Designing a nanobody against a thioredoxin-dependent peroxiredoxin

The target is a thioredoxin-dependent peroxiredoxin, an enzyme that reduces peroxides.

Target sequence: MAKEPKNVTSFTAYPAPDFVLPSSVGGETSSAALKGSWFVLFFYPTDNTPTCTQEACDFSAALPEFEKLGVKLFGISKDSLKDHEKFIQKYGLRMPLLSDVDTSTINAFGSWTEKKLYGRAYMGTDRSTFIVDARGYVRQVWHKVKVKGHIQDVLESLRHLLKT

Starting nanobody: QVQLVESGGGLVQAGGSLRLSCAASGFTSGPSYSHWYRQAPGKEREWVAAIYGSGGSTHYADSVKGRFTISRDNAKNTVYLQMNSLKPEDTAVYYCNVQESSGSTRTTPYWGQGTQVTVSS

The site spans the target's loop S10–P17, the helix end and adjoining stretch N107–E114, and the strand and loop Q140–K146. Numbering runs sequentially along each chain, without an antibody scheme. All structures and binding outcomes here come from computer models of the complex, and none is measured. Every replacement is made in the nanobody's running best, initially the starting design.

1. What happens with S57G in CDR2 plus S104E and T108S in CDR3? The variant ranks far worse, with no reliable placement on the target. Binder S57 originally hydrogen-bonds to the backbone of target N107, while the other two positions make little contact. Glycine has no hydroxyl to offer, a plausible cost that these combined changes cannot confirm.

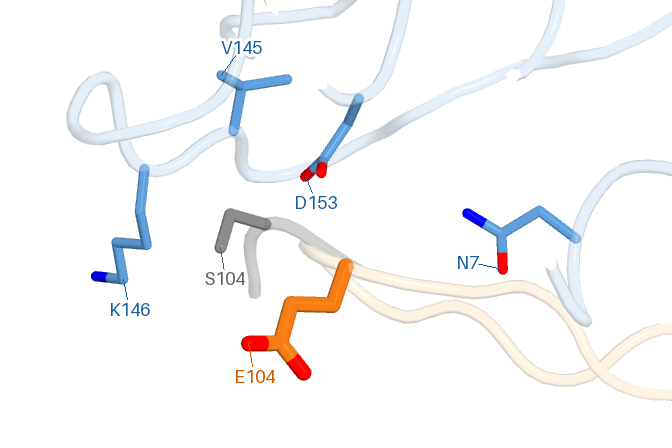
S104E near target V145, K146 and D153, with the old side chain gray, the new one orange and target residues blue. Here and below, any dashes link polar atoms that lie close in one sampled model; a bond that most other predictions lack is treated as absent in the text.

2. How do Y33T in CDR1 and S101N and T107S in CDR3 fare? Predicted affinity decreases sharply. Binder Y33 touches and hydrogen-bonds to target G110 and H143, whereas the short threonine makes no lasting contact. Binder N101 trades a hydrogen bond for simple contact with target H143, and S107 leaves target V141 for F11 and Q140. Losing the ring and the strand pairing may both matter.

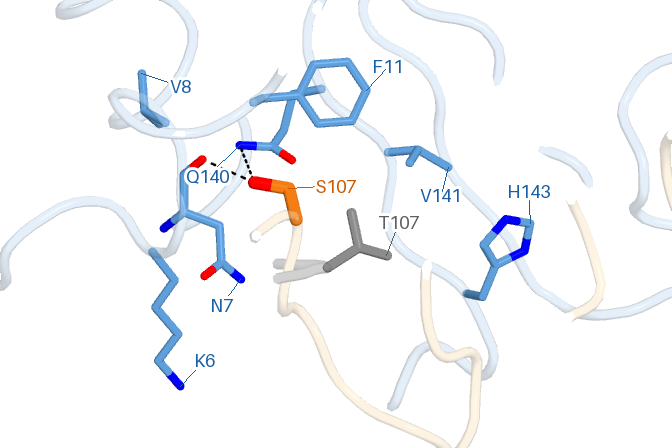
T107S with target F11, Q140, V141 and H143.

3. What about G103D, T105L and Y110S, all in CDR3? The modelled interface deteriorates badly, leaving no trustworthy arrangement. Beforehand, binder G103 and T105 only graze the target around W142–V145, and Y110 rests against target V8. These light contacts do not explain so large a loss.

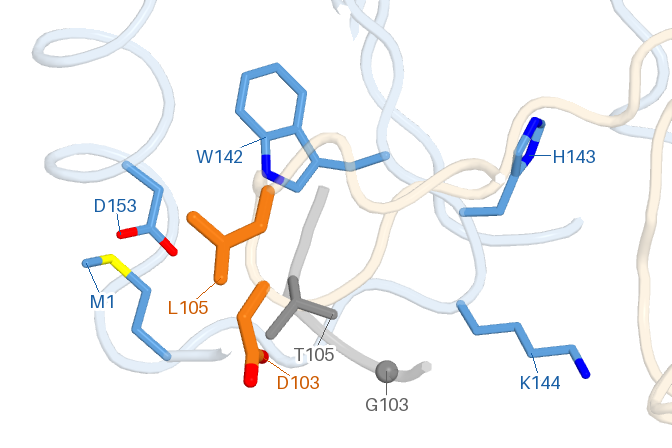
G103D and T105L, overlaid on the earlier pose, near target W142, H143 and K144.

4. Where does H59W in CDR2 lead, together with Q99V and T105V in CDR3? This is a much poorer predicted binder, and its position is uncertain. Binder H59 lies against target P17 and A108 and hydrogen-bonds to the latter's backbone. Tryptophan may not reproduce that fit, though the valines, at previously marginal contacts, could also contribute.

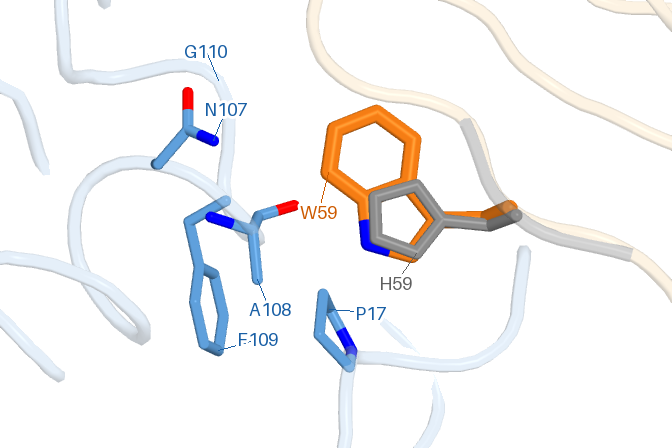
H59W, overlaid on the earlier pose, near target P17, N107 and A108.

5. What does T107L do alone? Predicted affinity increases, and the variant becomes the running best. Threonine hydrogen-bonds to the backbone of target V141; leucine gives up that bonding but touches both V141 and F11, nonpolar partners that suit it. Binder Y33 also shifts its backbone hydrogen bond from target G110 to F109, so the benefit may partly reflect wider resettling.

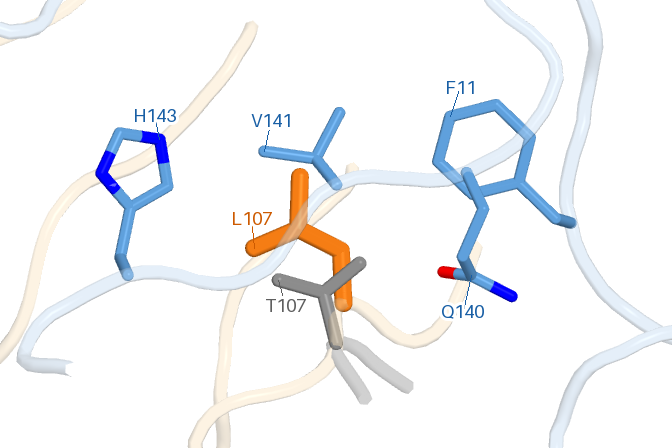
T107L among target F11, Q140, V141 and H143.

6. And Q99L, S101R and T105S in CDR3? The modelled interface improves, and all three join T107L in the running best. Binder L99 exchanges glutamine's hydrogen bond to target T12 for a place against the rings of F11 and Y14. Position 101, previously without steady contact, now reaches target H143 and K144, despite sharing the lysine's positive charge. Binder S105 keeps the backbone pairing with target H143, adds hydrogen bonds to the H143 and K144 backbones, and touches W142 and V145. No single replacement can be given the credit.

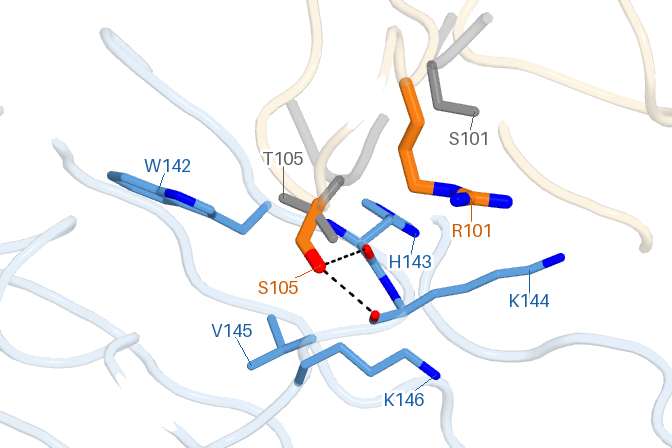
T105S and S101R beside target W142, H143, K144 and V145.

7. What follows from S54N in CDR2 with R106H and L107M in CDR3? The variant ranks worse. Binder N54 still hydrogen-bonds to target T113 but loses serine's bond to the E114 backbone. Binder H106 lacks arginine's hydrogen bond to target Q140 and its contact with W142, while M107 keeps the V141 pairing but drops the bond to Q140. The thinner polar network probably costs something.

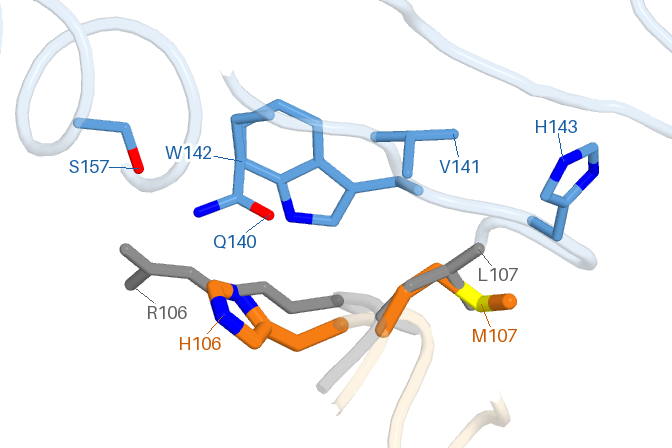
L107M and R106H along target Q140, V141, W142 and H143.

8. How does the design respond to Y33K, S54H and L107Q? Predicted affinity decreases greatly. Binder K33 retains the bond to the backbone of target F109, but loses tyrosine's bond to H143 and contact with G110. Binder H54 leaves target T113 and engages only E114, and Q107 keeps the V141 pairing without the Q140 bond. A charged lysine beside target F130 may be a poor substitute for an aromatic ring.

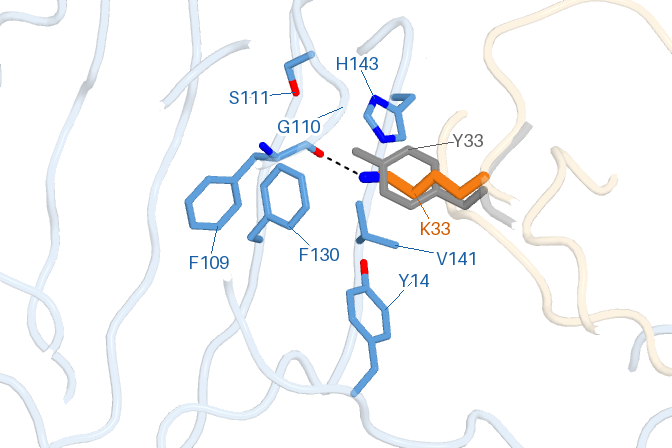
Y33K amid target F109, G110, F130 and H143.

9. What comes of Y52L and S57I in CDR2 with L99V? The variant ranks much worse and finds no dependable pose. In the running best, binder Y52 and L99 both touch target Y14, and S57 bonds to target N107. Shrinking the first two may leave Y14 poorly covered, while isoleucine cannot supply a side-chain hydrogen bond.

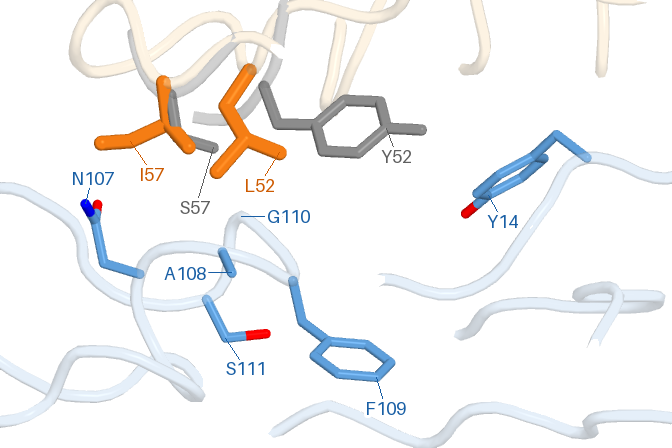
Y52L and S57I, overlaid on the earlier pose, near target Y14, N107 and A108.

10. What if Y33T, S57D and S105R come together? The result is a far poorer predicted binder whose placement is unresolved. Binder Y33's ring, which reaches target F130 and H143, is removed, and charged residues replace serines that bond to the backbone at target N107 and H143–K144. Any of these could be responsible.

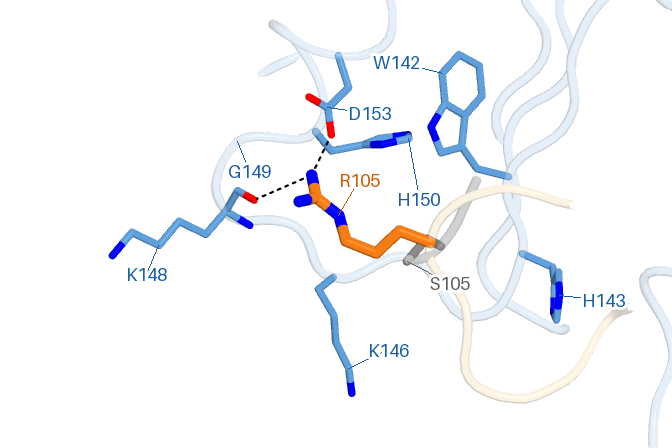
S105R near target W142, H143, K146 and D153.

11. How does the reversion L107T compare? Predicted affinity is essentially unchanged, and the running best keeps leucine. Threonine preserves the backbone bonds to target Q140 and V141 and adds further hydrogen bonds to them, but loses contact with H143. Polar bonding seems to balance nonpolar contact here, so leucine's earlier advantage appears to depend on its neighbours.

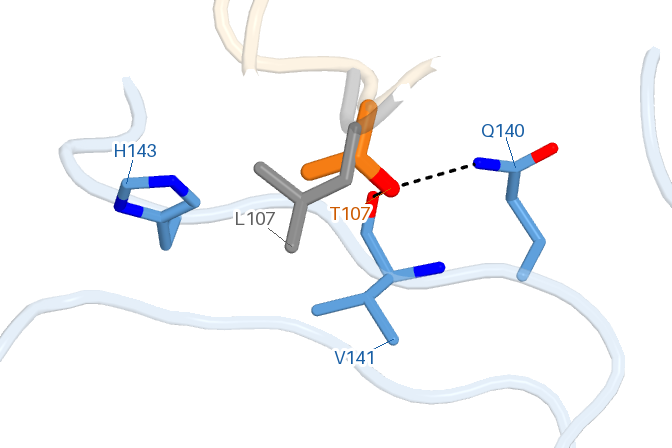
L107T beside target Q140, V141 and H143.

12. What is the effect of S54G, S57L and R106S? The modelled interface deteriorates severely, and no pose is credible. The binder loses the hydroxyls at positions facing target T113 and N107, along with the arginine that spans target Q140 and W142. That probably weakens both CDR2 and CDR3 anchoring.

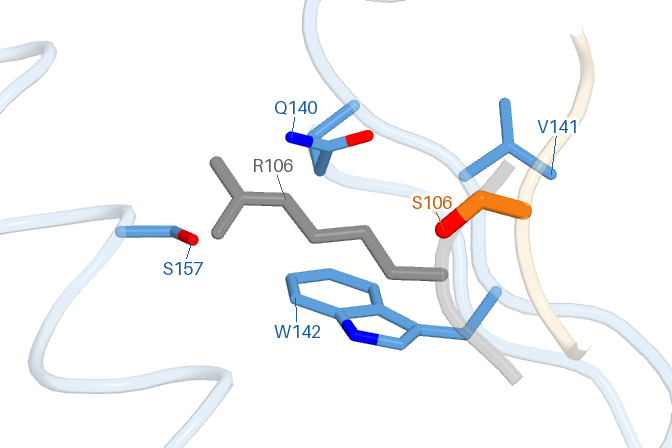
R106S near target Q140, V141 and W142.

13. What about G55E alone, in CDR2? It ranks about level and is not carried forward. Glycine only brushes target N107 and W112, whereas glutamate reaches M123. Elsewhere, binder R106 gains a salt bridge with target D153, while S57 loses its bond to target N107. These changes may offset each other.

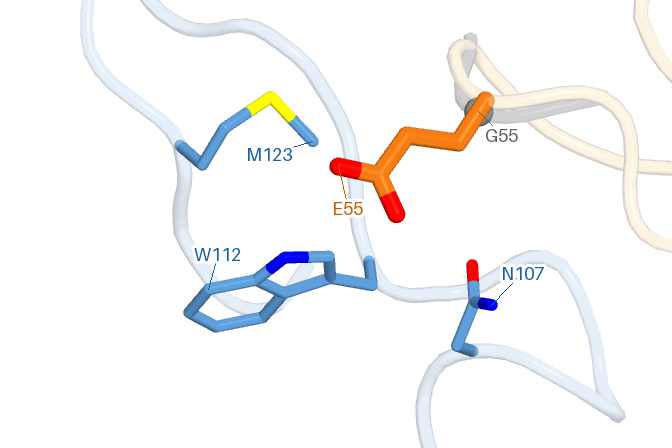
G55E with target N107, W112 and M123.

14. How do S57F, S105K and R106Y turn out? Predicted affinity decreases steeply, with no convincing complex. Bulky side chains replace the binder serines nestled against target N107 and W142–V145, and tyrosine replaces the arginine bonded to target Q140. Crowding is plausible, as is repulsion between the new lysine and target K144.

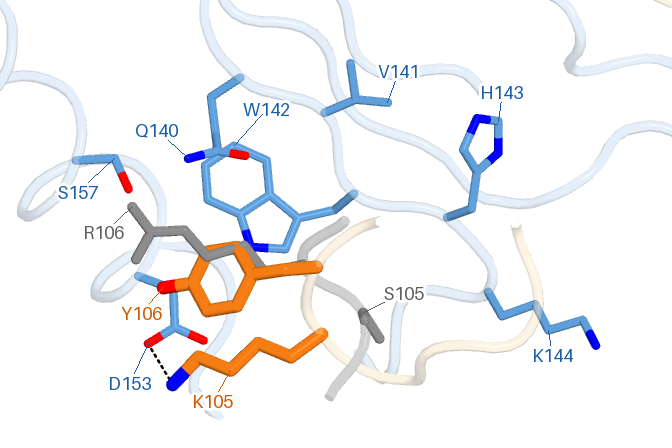
S105K and R106Y along target Q140, W142, H143 and K144.

15. What does H59L do by itself? The variant ranks far worse. Leucine only skims target P15–P17, losing histidine's contact and hydrogen bond with A108. Binder Y37, S57 and L107 also lose interactions, with target A13, N107 and Q140 respectively. This isolated replacement suggests that histidine's compact, polar ring helps seat the whole nanobody.

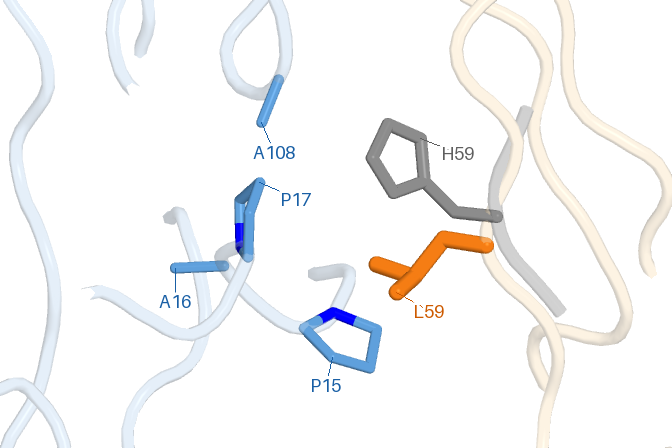
H59L near target P15, A16, P17 and A108.

The best design overall is variant 6, carrying Q99L, S101R, T105S and T107L. It ranks far better than the start, and its interface is modelled with confidence.

Final nanobody: QVQLVESGGGLVQAGGSLRLSCAASGFTSGPSYSHWYRQAPGKEREWVAAIYGSGGSTHYADSVKGRFTISRDNAKNTVYLQMNSLKPEDTAVYYCNVLERSGSSRLTPYWGQGTQVTVSS

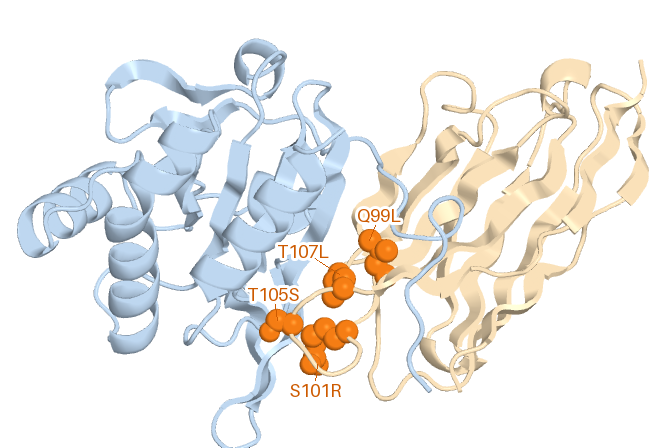
The final complex, with the target pale blue, the binder pale orange and side chains that differ from the start as orange spheres.

For this target, the predictions favor a CDR3 that follows the Q140–K144 backbone, with a small serine at binder position 105, arginine at 106, and leucine or threonine at 107. They favor leucine at 99 against target F11 and Y14, introduced together with S105 and R101. Binder H35, Y37, W47 and Y52 also cover the target's T12–P15 stretch, while Y33 offers a ring and hydroxyl to target F109, F130 and H143.

In CDR2, the predictions favor histidine at 59 against target P17 and A108, and serines at 54 and 57; position 55 tolerates glutamate. The clearest replacement to avoid is H59L. Removing Y33 or R106, replacing S54 or S57, and putting bulky residues at 105 also accompany poorer predicted binding, though always alongside other changes.